The surface this antibody Fv covers is mostly helical, with a few loop residues, and mixes nonpolar side chains with charged ones. It belongs to an ANTAR domain-containing protein from Actinomycetota, and the sequence used may be just one domain.

Target: MSLTEELEATETESARVERWRAETLMRVGYDAASAAGLAARSDIDLHRAIELIEAGCPAETALRILL

Starting design: VH: EVQLVQSGAEVKKPGSSVKVSCKASGGSVIDPTASWVRQAPGQGLEWMGVIFIVAGNTNYAQKFQGRVTITADESTSTAYMELSSLRSEDTAVYYCARRYKDEETGEYGDYWGQGTLVTVSS VL: NFMLTQPHSVSESPGKTVTISCTRSSGSINILTLQWYQQRPGSAPTTVIYDGSKRPSGVPDRFSGSIDSSSNSASLTISGLKTEDEADYYCQSFDVSVRQRVFGGGTKLTVL

Predicted structure:
């Protein structure tokens, strides 16, 4: 079992979901800090965050709308 | 329950403009975006652009940049798409679409307007 | 930017299963932006799959979606095929590099 697999085996489901949320947001154009901030807030709907970026909203503005 | 009703068919001359409306009615529309998609006769679906209604931000497909303007009037729950400098190849059915989230299930879906045929001919 | 490639047409008999592919040419498929639409002749499109595999309310469970990251493709599978399933099917996703929504070319499903 690789080190990565061992670390994942010890993560909580909540932490695993948060990492996946952040990675997904980065794939659509959020920088790492913005993605992490949004991912940490479970009340934030990722579909809303993605729609804002798709509609041309700058990431800083999207954060102010969502947070 | 929510319906998107678009304005009627139009016949336009090359070089002119068309403005198509899309009014949401019959319920609560939660998602603040409206998208426009067109389909030329016998062809596939083509994304034109989107507006985030509350903030007014827009994003247009590169193909239509400079010719398309998408606007919205939140007070009437109506989105608009205006396409200028019309050519014969702009003959198409123009659809509006709005995404929704079911508050009880958390599931997503779309509402689509009935489509508006715009014919560009001399 | 990328393309979404679909077969031009597929056909199959009632009661059988058909799979329609959607292959992304570059960059990884983002499941939260991956949708499938059905368009019957003369009608507006309707969503049959969102988030790569989820069905909106009212879509029969014989429609299913999946993503294969190794081939960078999505699939729409329709089992128990019915004549009413005869339609055009489109996948759609978001291209982050140019901030554009992209439709696949569409697949005409014929039920024979």

All structures and outcomes here are computed predictions, and none has been tested experimentally. H: and L: mark the binder's heavy and light chains, and unprefixed residues are the target's. Numbering is sequential along each chain. Each variant is built on the running best and compared with it. At first that is the starting design, which has no reliable placement on the target.

What does H:Y108G do, removing a CDR-H3 ring whose contacts are unknown?

Prediction: Computed binding goes down. The placement stays uncertain, so contacts cannot explain the loss, though glycine may loosen the loop.

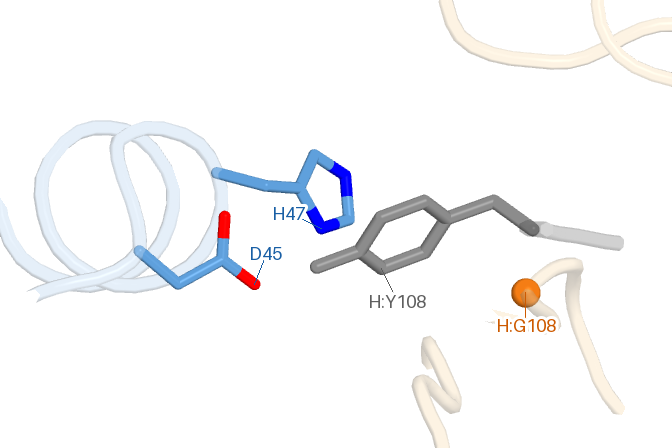
H:Y108G near D45 and H47, with the old side chain gray, the new one orange and target residues blue. These views use one predicted model apiece and draw its polar contacts as dashes; the discussion ignores those that don't recur across predictions.

How does L:T33V fare, swapping a hydroxyl for a methyl at a CDR-L1 position with no established partner?

Prediction: The edit is predicted to diminish binding. There is still no dependable pose from which to read a reason.

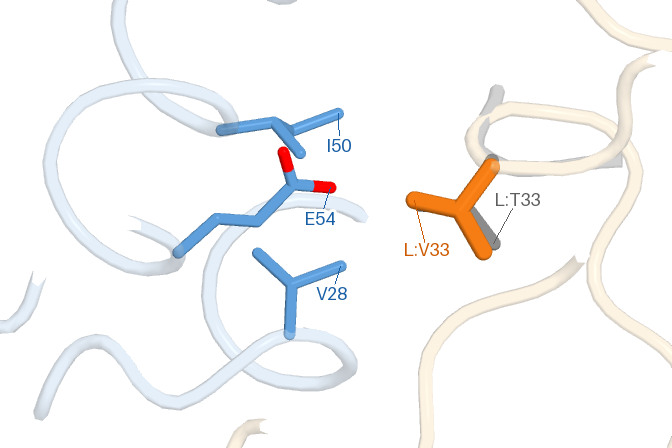
L:T33V near V28, I50 and E54.

What about H:E104D, which shortens a CDR-H3 acid, also without known contacts?

Prediction: Computed binding is about unchanged. The charge is preserved, the placement remains unresolved, and the starting design stays the running best.

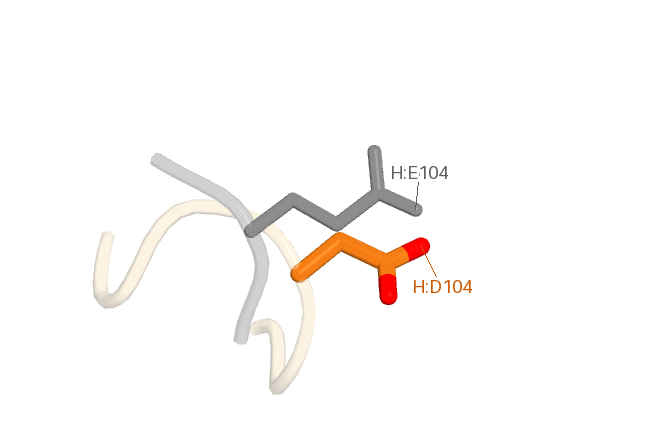
H:E104D, with no target residue close enough to draw.

What happens with L:N30F, which replaces a CDR-L1 amide of undetermined contacts with an aromatic ring?

Prediction: A large predicted gain makes this the running best. The binder now takes a defined position, with L:F30 against T24, R27 and V28. Together these helix neighbors offer methyl groups and the hydrocarbon stem of an arginine, a patch that probably suits a broad nonpolar ring.

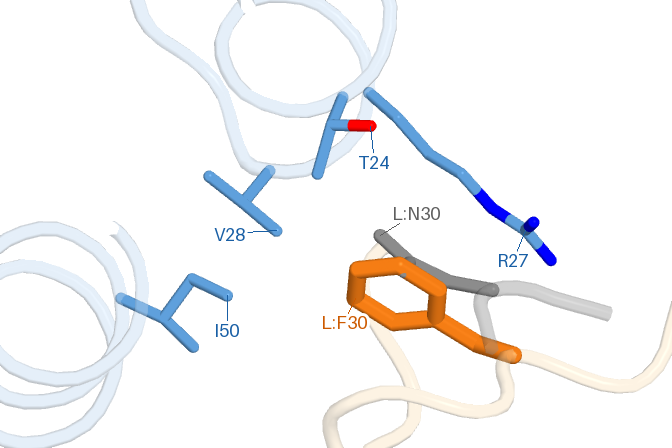
L:N30F with T24, R27, V28 and I50.

With that ring resting on T24, R27 and V28, what follows from the acidic edit L:F30D?

Prediction: It is predicted to destabilize the complex. Aspartate only grazes T24 and V28, and the backbone hydrogen bond from L:S28 to R27 disappears. H:D31 gains a salt bridge with R48, and the positive L:R24 no longer crowds R27, but these apparently cannot repay the lost packing.

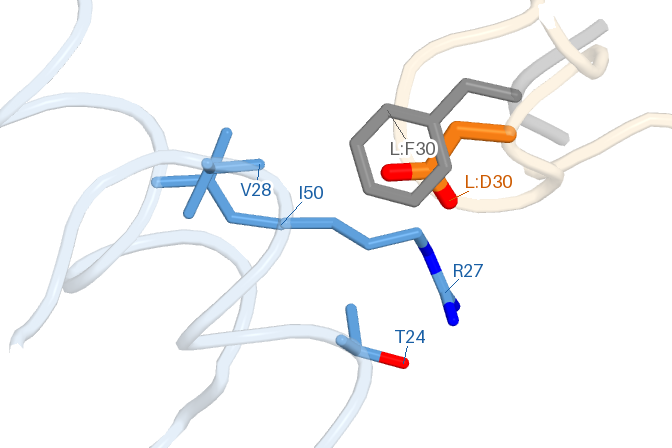
L:F30D with T24, R27, V28 and I50.

In the running best, L:T33 just brushes I50 and E54. What does the larger side chain of L:T33L bring?

Prediction: Computed binding falls. Leucine settles against H47 and I50, and L:F94 also reaches I50, so the contacts do not explain the loss. Added packing alone does not guarantee a predicted gain.

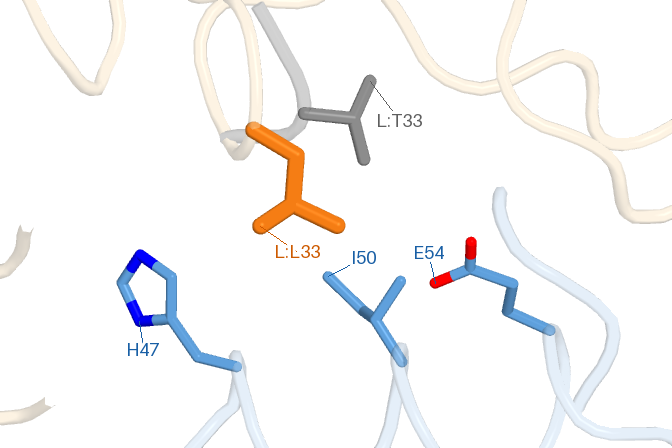
L:T33L beside H47, I50 and E54.

L:R99, in CDR-L3, hydrogen bonds to the backbone of I53 and lies against G56. What is the effect of L:R99S?

Prediction: Computed binding drops sharply. Serine makes only faint contact with I53 and E54 and is probably too short to reach the backbone as arginine does. The H:D31 salt bridge with R48 appears again without rescuing the variant.

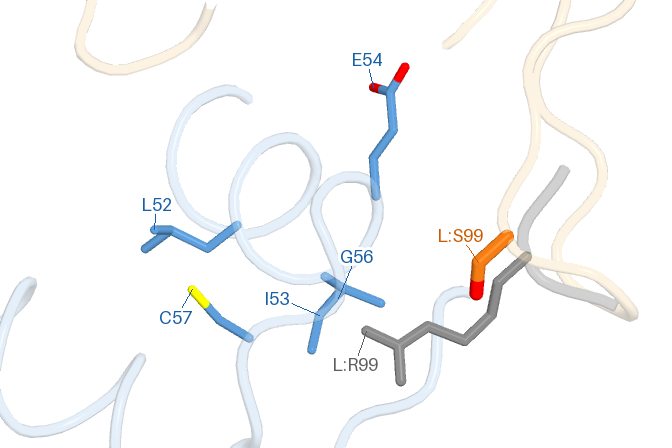
L:R99S near target residues I53, E54 and G56.

Also in CDR-L3, L:F94 leans on E54. How does the smaller, more polar ring of L:F94H compare?

Prediction: The predicted loss is large, and the binder can no longer be placed reliably. Phenylalanine may help shape this part of the binding surface, but no new contacts are available to confirm that.

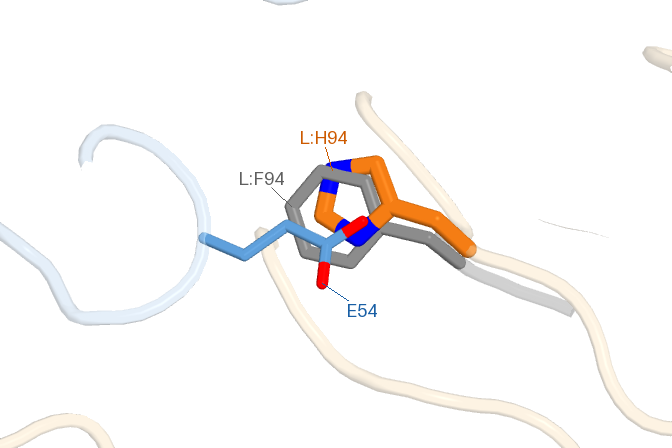
L:F94H beside E54.

L:S28, in CDR-L1, uses its backbone to hydrogen bond with R27. What does L:S28Y change?

Prediction: It is predicted to diminish binding greatly. Tyrosine finds no lasting target contact, and L:R24 also parts from R27. The bulky ring may shift the loop, which would explain how a side-chain edit breaks a backbone bond.

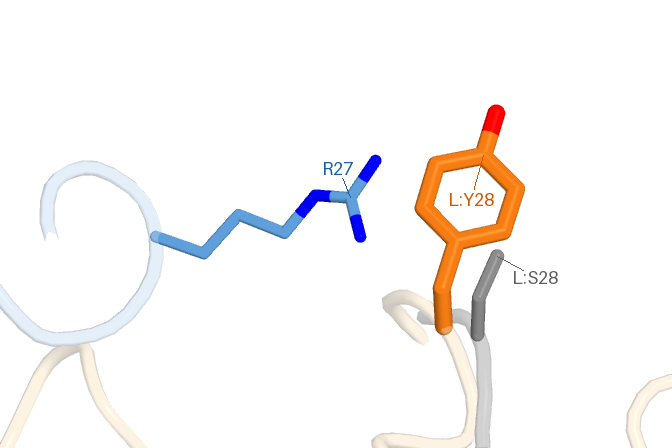
L:S28Y near R27.

What if L:F30T puts a small, branched side chain where the ring meets T24, R27 and V28?

Prediction: Computed binding goes far down. Threonine only skims those residues, and the L:S28 hydrogen bond is lost. New packing by L:L32 on T24, L:T33 on I50 and L:F94 on V28 seems a poor substitute for the ring.

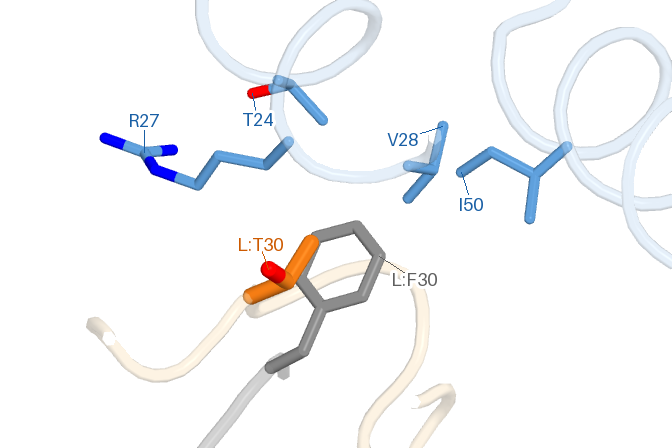
L:F30T with T24, R27, V28 and I50.

H:R99, in CDR-H3, has only marginal contact with H47 and E51. How does H:R99Y turn out?

Prediction: It is predicted to destabilize the complex severely, leaving the pose uncertain. Such light contacts do not account for so large an effect. Arginine may support the loop, or supply useful charge near E51.

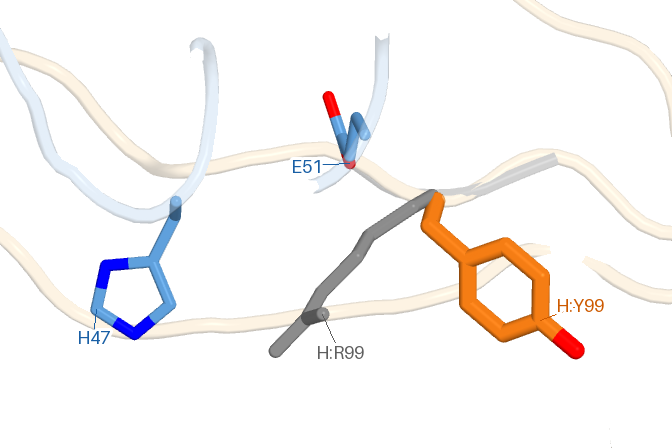
H:R99Y laid onto the earlier design's pose, near H47 and E51.

In CDR-H2, H:N59 hydrogen bonds to the backbone of E54 and sits against A55. What comes of H:N59S?

Prediction: A large predicted loss follows, with no trustworthy placement. Serine can form hydrogen bonds too, but it plausibly lacks the reach to reproduce this one.

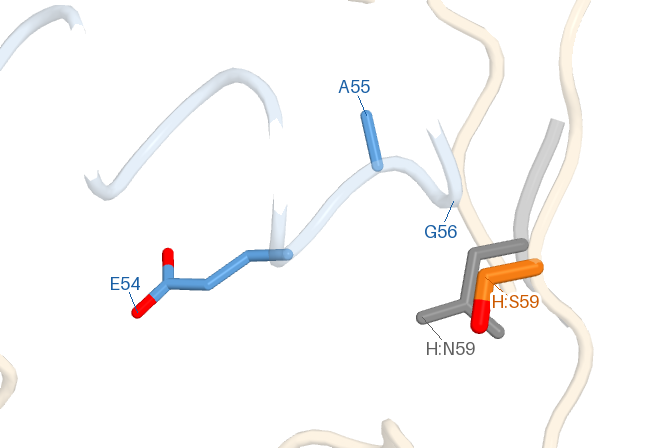
H:N59S near E54, A55 and G56.

L:I29, in CDR-L1, scarcely meets R27. What does L:I29P do?

Prediction: Computed binding falls steeply, and the pose becomes unclear. Proline restricts the backbone and removes its amide hydrogen, which could misplace the neighboring L:S28 and L:F30.

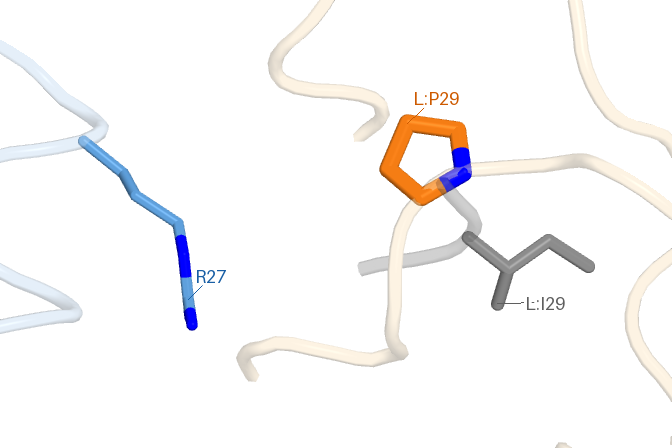
L:I29P near R27.

H:F52, in CDR-H2, presses against the target's L52 and I65. How does the smaller nonpolar side chain of H:F52L fare?

Prediction: It is predicted to boost binding, and joins L:N30F in the running best. Leucine keeps the contact with target L52 and meets C57 instead of I65, while H:N57 loses its packing with C57. A branched side chain may fit this nonpolar spot better than a flat ring.

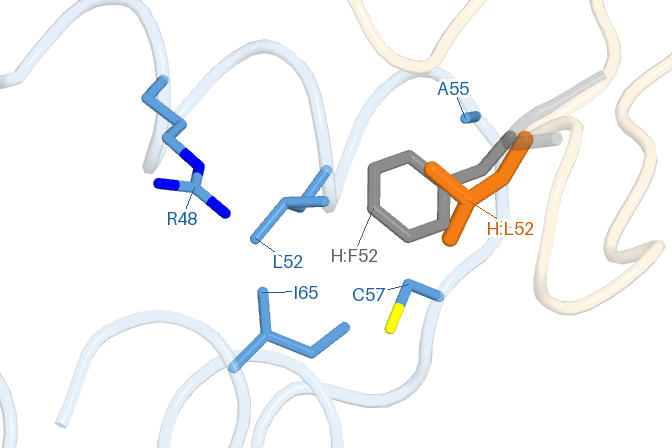
H:F52L among target residues R48, L52, A55, C57 and I65.

In this running best, H:R99 still only grazes H47 and E51. What results from H:R99T?

Prediction: The variant shows a large predicted loss. Threonine hydrogen bonds to E51, but H:L52 loses C57, and L:F30 loses a contact it has with I50 in the running best. Changes in both chains suggest that arginine helps set how the whole binder sits.

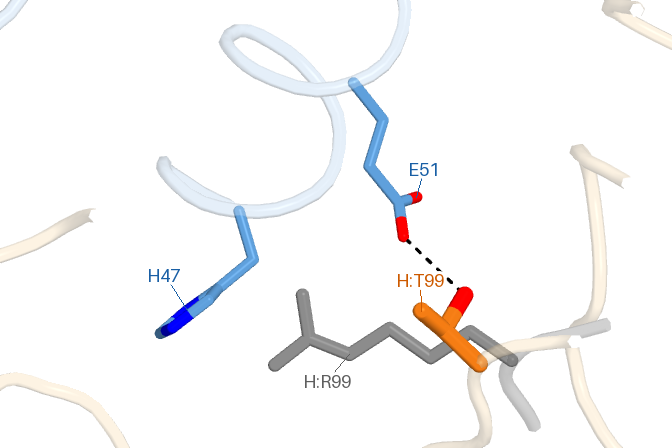
H:R99T beside H47 and E51.

L:I29 remains at the fringe of R27. What happens when L:I29Y places a ring there?

Prediction: Computed binding goes down. Tyrosine hardly engages R27 either, L:R24 moves off it, and the L:S28 hydrogen bond is lost, although H:N57 regains C57. As with proline, a disturbed CDR-L1 shape is a plausible cause.

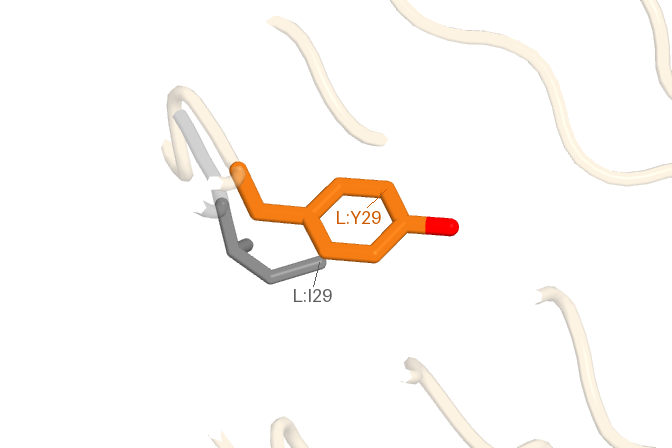
L:I29Y, with no target residue close enough to draw.

L:F30 now covers T24, R27, V28 and I50. With H:L52 in place, what does the return to asparagine, L:F30N, do?

Prediction: It is predicted to diminish binding greatly. Asparagine only brushes T24, R27 and V28. Although L:L32 picks up T24, the L:S28 hydrogen bond and the H:L52 contact with C57 vanish. Like aspartate and threonine, it seems too small and polar for this patch.

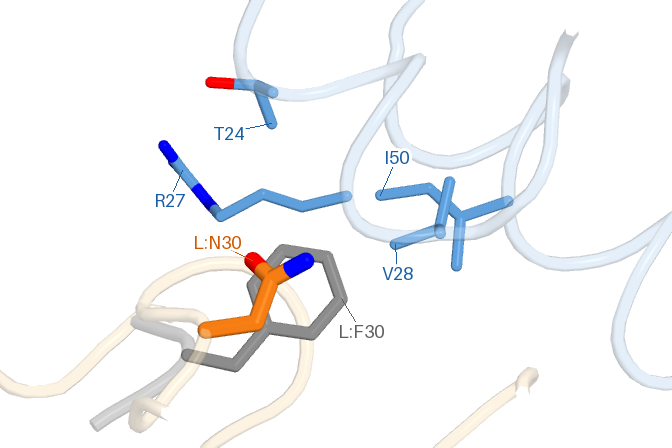
L:F30N with T24, R27, V28 and I50.

L:F94 continues to rest on E54. How does L:F94H behave alongside H:L52?

Prediction: Computed binding drops sharply. Histidine keeps the packing and adds a hydrogen bond to E54, H:Y108 hydrogen bonds to H47, and L:T33 and L:R99 gain packing with I50 and I53 respectively. These contacts do not explain the loss, though partly burying a more polar ring may be costly.

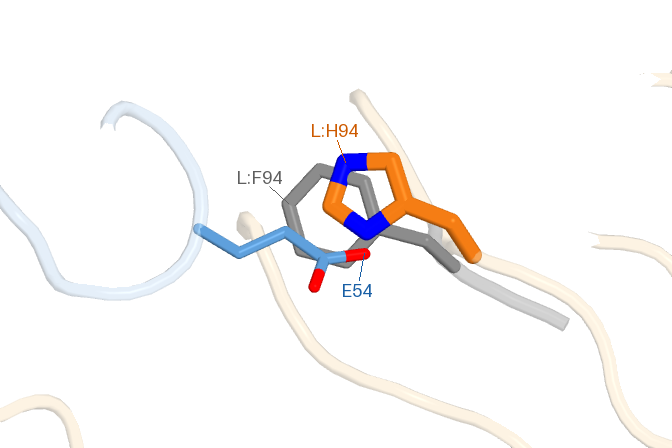
L:F94H beside E54, in the design carrying H:L52.

The overall best is L:N30F + H:F52L, a large predicted gain over the start, with an interface modelled at moderate confidence.

Final design: VH: EVQLVQSGAEVKKPGSSVKVSCKASGGSVIDPTASWVRQAPGQGLEWMGVILIVAGNTNYAQKFQGRVTITADESTSTAYMELSSLRSEDTAVYYCARRYKDEETGEYGDYWGQGTLVTVSS VL: NFMLTQPHSVSESPGKTVTISCTRSSGSIFILTLQWYQQRPGSAPTTVIYDGSKRPSGVPDRFSGSIDSSSNSASLTISGLKTEDEADYYCQSFDVSVRQRVFGGGTKLTVL

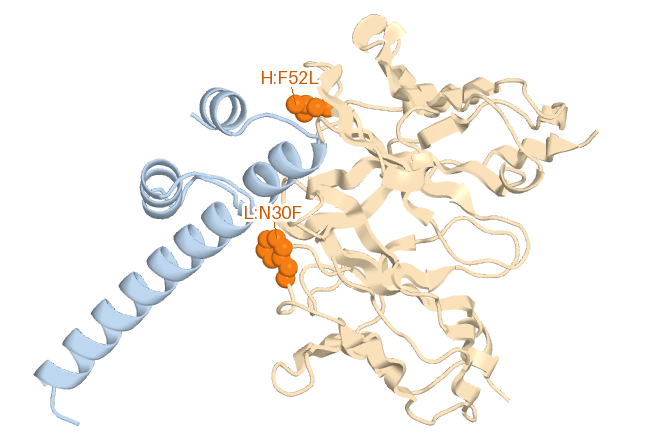
The final complex, with the target pale blue, the binder pale orange and the side chains changed by L:N30F + H:F52L as orange spheres.

For this target, the predictions favor well-fitted nonpolar side chains at two places: phenylalanine at L:30 against T24, R27, V28 and I50, and leucine over phenylalanine at H:52 against target L52 and C57. Around I53 and E54, they favor the nonpolar ring of L:F94 and polar side chains long enough to reach the backbone, as with H:N59 and L:R99, although the latter's bond is seen only before H:F52L. They also favor keeping H:R99 and L:I29, which may support the interface while hardly touching it.

The final model adds salt bridges from H:K101 to D45 and L:R101 to E54, a hydrogen bond from L:D51 to H47, and packing by L:L32 on W20, L46 and I50, none of them probed by an edit. H:Y108, where glycine brings a predicted loss in the starting design, hydrogen bonds to D45 and lies against H47.

The predictions argue against small polar residues at L:30, histidine at L:94, serine at H:59 or L:99, tyrosine at L:28, proline or tyrosine at L:29, and valine or leucine at L:33. They also give no support to trading established packing for an extra hydrogen bond or salt bridge.